# Exploring a minibinder's interface with an ABM domain protein

The target is an ABM domain-containing protein from the Terrabacteria group: MITVVETWFLKAGLETQALKIMQEMDEIVGPGGHSDPGWIAHGRFLQSEEDPARVVMMYPWESRESHERITEAEEPLLRQFCVDYCAQPRVIEYFTELPVEVEHDH

The starting minibinder is: MIRPGETEAQLRARQARFLAFVEAVIAELRAAGDLTGAAAVERYLRLMEARHPKEIRELRERVARREGPQ

All structures and binding changes here come from computational prediction, and none has been measured.

## Trial 1: F18R, F21I and L47S

The binder's Phe18 rests on target Ile28 and Pro31, its Phe21 on Leu77, and its Leu47 on Pro37. Where does predicted binding go after F18R, F21I and L47S?

Down, and the binder cannot be placed reliably. Altering three nonpolar contacts at once may cost too much packing. The starting design remains the template, the best design so far on which each trial builds.

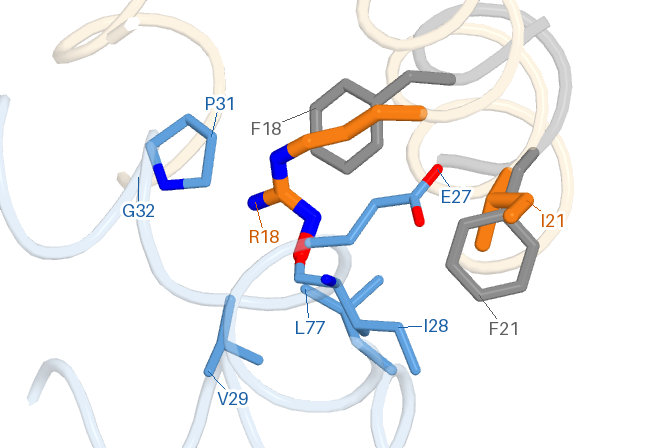
F18R and F21I near target Ile28, Pro31 and Leu77, with old side chains gray, new ones orange and target residues blue. The close-ups each come from a single predicted structure, whose polar contacts are dashed; the text goes by what most predictions agree on, which may be fewer bonds.

## Trial 2: F21I, L29K and L47Y

Binder Phe21, Leu29 and Leu47 touch target Leu77, Pro76 and Pro37, respectively. Do F21I, L29K and L47Y help or harm?

They harm predicted binding and leave the docking uncertain. A charged lysine may suit a proline ring poorly, though any of the three could be responsible.

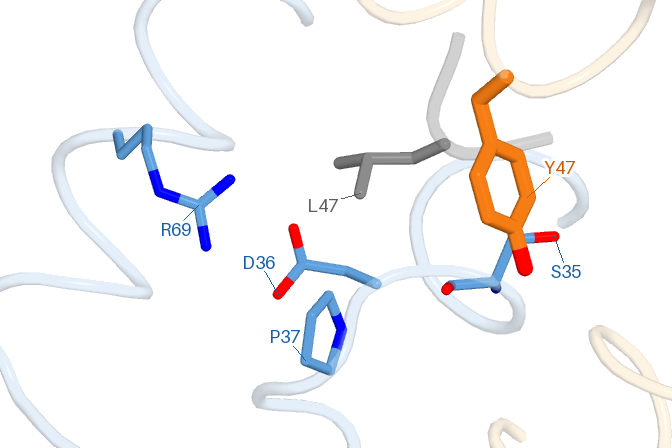
L47Y, overlaid on the template's pose, near target Asp36 and Pro37.

## Trial 3: L29W, R43S and Y44M

Binder Tyr44 hydrogen-bonds to the target backbone at Ile28 and Gly32 and lies against Ile70, Ala73 and Leu77. The binder's Leu29 meets target Pro76, while its Arg43 grazes Arg69 and Glu72. Do L29W, R43S and Y44M damage binding?

They do; modelled binding suffers, and no dependable arrangement emerges. Methionine lacks tyrosine's hydroxyl and tryptophan may crowd Pro76, but these effects cannot be separated.

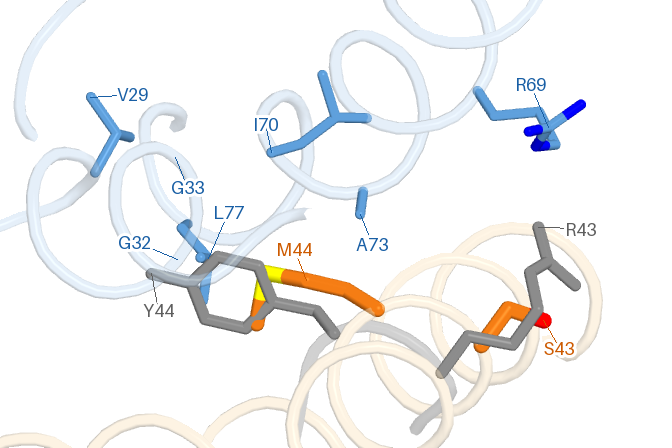
Y44M and R43S near target Gly32, Arg69 and Ala73.

## Trial 4: V41M and R51Q

Binder Val41 touches target Pro76, and binder Arg51 hydrogen-bonds to the backbone of target Ser35. Which way does binding move with V41M and R51Q?

The prediction moves down, so the template stays. The new contacts are uncertain, but methionine may be too long for valine's place.

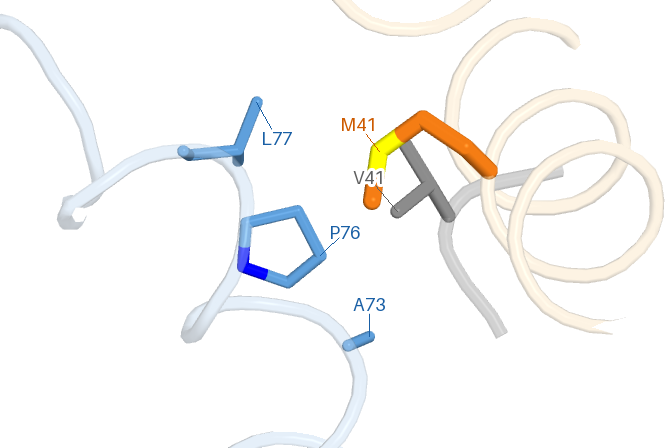
V41M beside target Ala73, Pro76 and Leu77.

## Trial 5: A32E and R51N

Ala32, in the binder's first helix, has no lasting partner. Arg51, in the second, holds target Ser35. Are A32E and R51N a help or a harm?

A help to predicted binding, and both enter the template. Glu32 forms a salt bridge with target Arg79, while the shorter Asn51 still hydrogen-bonds to Ser35. The added charge pair plausibly contributes, though neither mutation is tested alone.

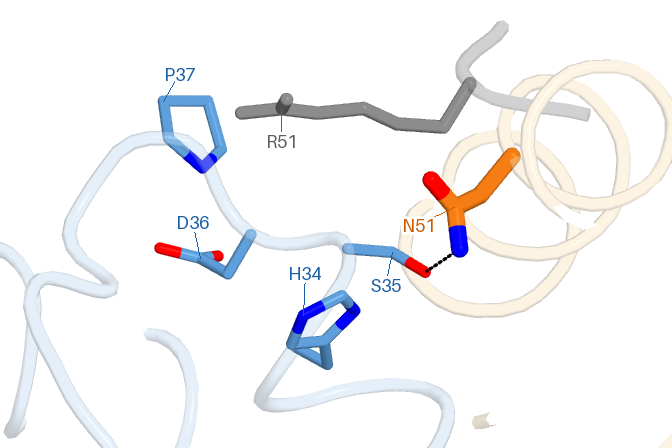
R51N beside target Ser35.

## Trial 6: T36R and Y44V

Binder Thr36 makes no consistent contact. Binder Tyr44 reaches between two target helices, here bonding to the backbone of Val29 and Gly32. Do T36R and Y44V weaken binding?

They don't; predicted binding improves, and both are carried forward. Val44 only brushes target Gly32 and Ala73, but binder Arg36 pairs with target Glu72, and binder Arg43 with target Asp36. These salt bridges may outweigh the lost tyrosine contacts.

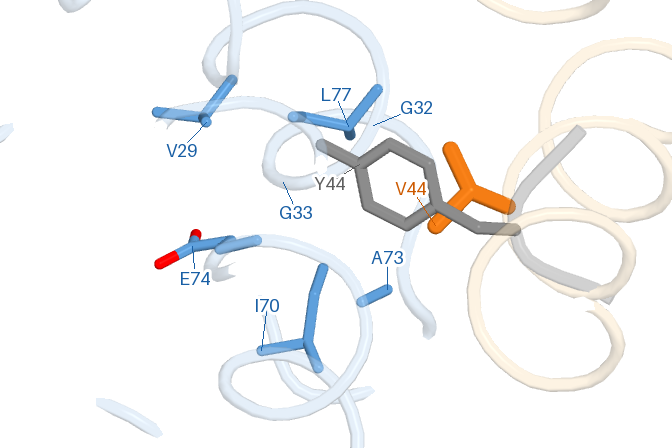
Y44V near target Val29, Gly32 and Ala73.

## Trial 7: R3E, F21L and V22F

Arg3, in a binder loop, forms a salt bridge with target Glu27. Binder Phe21 covers target Ile28 and Leu77, and binder Val22 just reaches Leu77. What happens to binding after R3E, F21L and V22F?

It is predicted to fall. Leu21 keeps both partners and Phe22 meets Leu77, but Glu3 now faces Glu27, probably repelling it. Binder Phe18, Val41 and Leu47 also lose their respective contacts with target Ile28, Pro76 and Asp36.

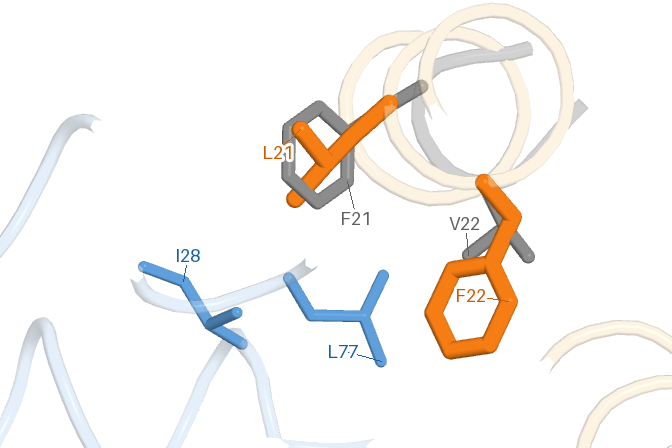
F21L and V22F beside target Ile28 and Leu77.

## Trial 8: E32Q, A40Y and M48H

The binder's Glu32 pairs with target Arg79, its Ala40 sits against Glu72 and Ala73, and its Met48 touches Pro31. Do E32Q, A40Y and M48H help or harm?

They harm computed binding greatly, leaving no trustworthy placement. Glutamine removes the charge that pairs with Arg79, and tyrosine probably needs more room than alanine's site offers.

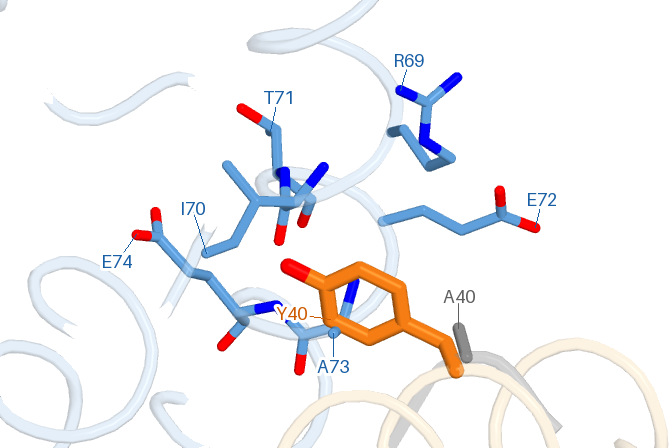
A40Y, overlaid on the template's pose, near target Glu72 and Ala73.

## Trial 9: R36H, L47G and M48H

The binder's Arg36 pairs with target Glu72, its Leu47 lies on Asp36 and Pro37, and its Met48 on Pro31. Does binding suffer with R36H, L47G and M48H?

It does, severely, in the prediction. His36 and His48 hydrogen-bond to target Glu72 and Ser35, respectively, but Gly47 makes scant contact, and the salt bridges from binder positions 36 and 43 disappear. New contacts elsewhere, including binder Arg17 with target Glu27, apparently cannot compensate.

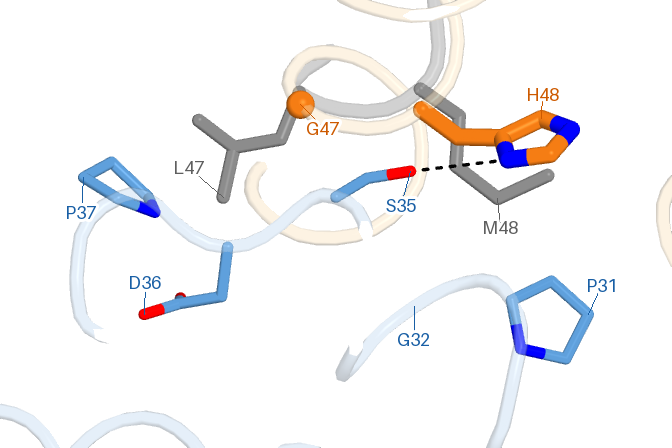
M48H and L47G near target Pro31, Ser35 and Pro37.

## Trial 10: R14K, A40V and V63W

Binder Arg14 and Val63 have no regular target partners, whereas Ala40 nestles against target Glu72 and Ala73. Where does binding go after R14K, A40V and V63W?

Far down, by prediction, with the binder's position unresolved. Crowding at position 40 would fit the earlier tyrosine result, although the other mutations could act indirectly.

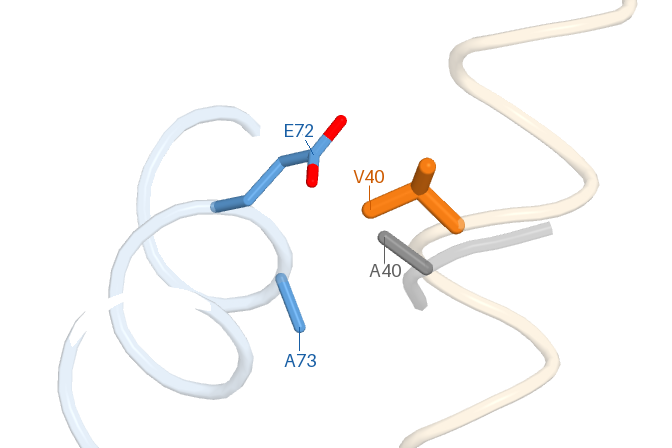
A40V beside target Glu72 and Ala73.

## Trial 11: E32D and V41E

Binder Glu32 reaches target Arg79, and binder Val41 touches target Ala73, Pro76 and Leu77. Will E32D and V41E help or hurt?

They hurt expected binding badly, and the complex becomes uncertain. Burying glutamate against a nonpolar patch is probably costly, and the shorter aspartate may struggle to reach Arg79.

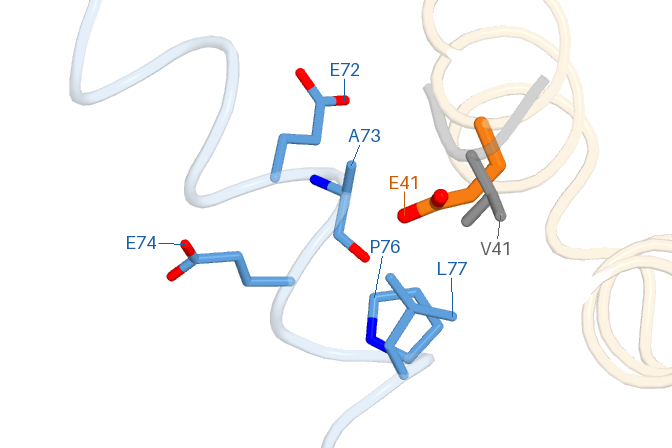
V41E, overlaid on the template's pose, near target Ala73, Pro76 and Leu77.

## Trial 12: L29Y, R36G and R43F

Binder Leu29 rests on target Pro76, while binder Arg36 and Arg43 pair with target Glu72 and Asp36. Do L29Y, R36G and R43F damage binding?

They do; predicted binding drops steeply, with no reliable docking. Neither glycine nor phenylalanine can form a salt bridge, a likely cost, and tyrosine's bulk may add to it.

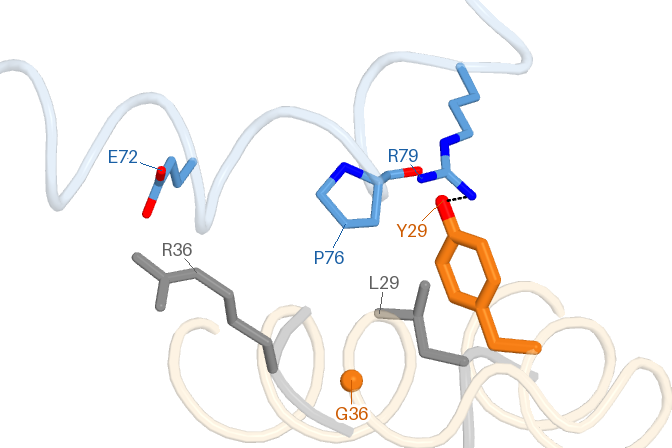
L29Y and R36G near target Glu72, Pro76 and Arg79.

## Trial 13: R3K and R43K

Binder Arg3 pairs with target Glu27, and binder Arg43 with target Asp36, despite lying against the target's Arg69. How does binding respond to R3K and R43K?

Predicted binding declines. Lys3 keeps its salt bridge, but Lys43 loses Asp36 while staying near the positive Arg69. Arginine's longer reach may matter here, beyond its charge.

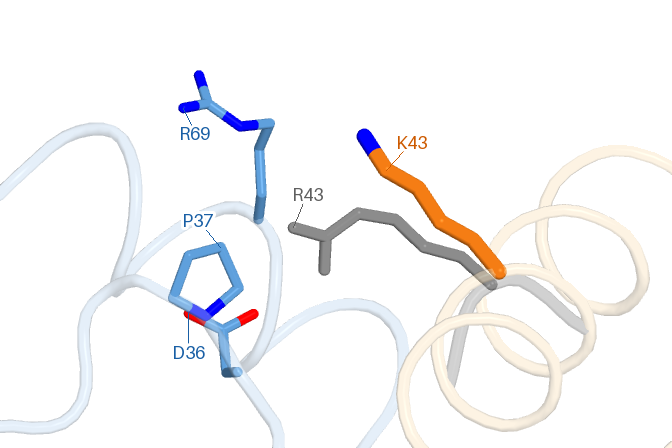
R43K near target Asp36 and Arg69.

## Trial 14: R36A, R43E and L47R

Binder Arg36 and Arg43 engage target Glu72 and Asp36, and binder Leu47 covers target Asp36 and Pro37. Do R36A, R43E and L47R help or harm?

They harm modelled binding, so the template from trial 6 stands. Arg47 pairs with Asp36 and touches Pro37, but Ala36 and Glu43 find no stable partners, and binder Asn51 loses a hydrogen bond to the backbone of target Ser35. The new bridge seems insufficient to repay these losses.

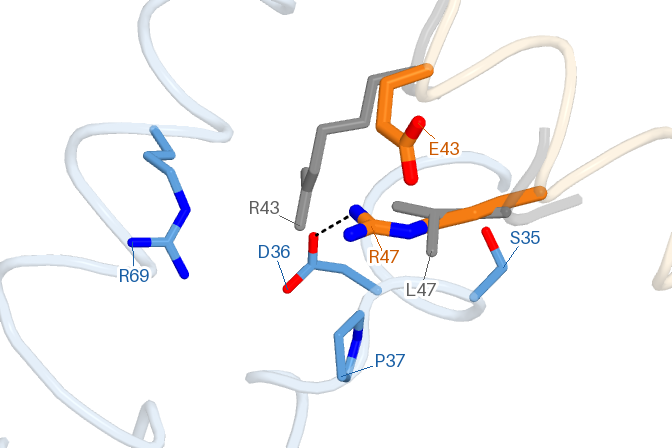
L47R and R43E near target Asp36, Pro37 and Arg69.

## Trial 15: F18V, F21R and E28D

The binder's Phe18 touches target Ile28 and Pro31, its Phe21 touches Ile28 and Leu77, and its Glu28 pairs with Arg79. Do F18V, F21R and E28D impair binding?

They don't; predicted binding improves, making this the template. Val18 retains Pro31, and Arg21 hydrogen-bonds to the target backbone at Glu27 and Ile28. Binder positions 3 and 28 lose their salt bridges, and Asn51 its backbone bond, but binder Met1 and Val44 settle against target His34 and Gly32. A shift in seating may explain the gain, though the contacts give no clear cause.

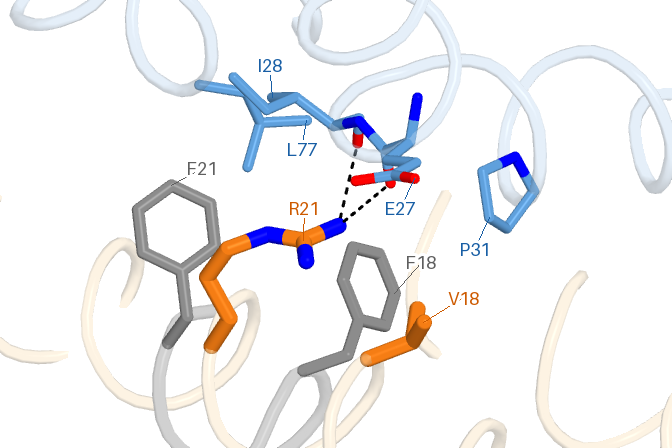
F21R and F18V near target Glu27, Ile28 and Pro31.

## Trial 16: V18D, R21F and E49K

The binder's Val18 touches target Pro31, its Arg21 bonds to the target backbone, and its Glu49 has no steady partner. Which way does binding go after V18D, R21F and E49K?

Up, in the prediction, and all three are kept. Phe21 again covers target Ile28 and Leu77, Asp18 stays on Pro31, and Lys49 remains unengaged, while binder Val44 loses its packing on target Gly32. Restored aromatic packing may help, but its share is not isolated.

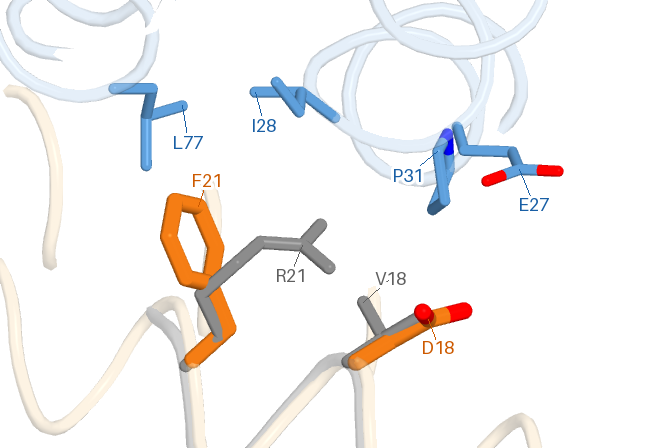
R21F and V18D near target Ile28, Pro31 and Leu77.

## The resulting design

The best design carries F18D, E28D, A32E, T36R, Y44V, E49K and R51N. It has a confidently modelled interface and is predicted to bind far better than the start.

Its sequence is: MIRPGETEAQLRARQARDLAFVEAVIADLRAEGDLRGAAAVERVLRLMKANHPKEIRELRERVARREGPQ

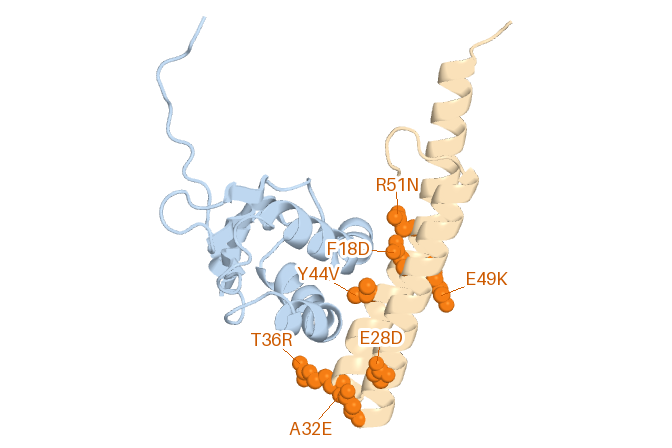
The whole complex, with the target pale blue, the binder pale orange and side chains that differ from the start as orange spheres.

## What this target wants from a binder

The predictions favor a nonpolar center: binder Phe21, Val25, Leu29 and Val41 against target Ile28, Ala73, Pro76 and Leu77, with binder Leu47 and Met48 covering target Pro37 and Pro31. Position 40 appears to need alanine's small size, while positions 18 and 44 can do without aromatic rings.

Around that center, they favor long, oppositely charged side chains: binder Glu32 for target Arg79, Arg36 for target Glu72, and Arg43 for target Asp36. Binder Asn51 supplies a hydrogen bond to target Ser35.

Because the mutations come in groups, each rule is an inference. With that caution, the predictions favor avoiding bulk at binder position 40, long or charged side chains at 41, charged or aromatic ones at 29, an acid facing target Glu27, and the loss of arginine at 36 or 43.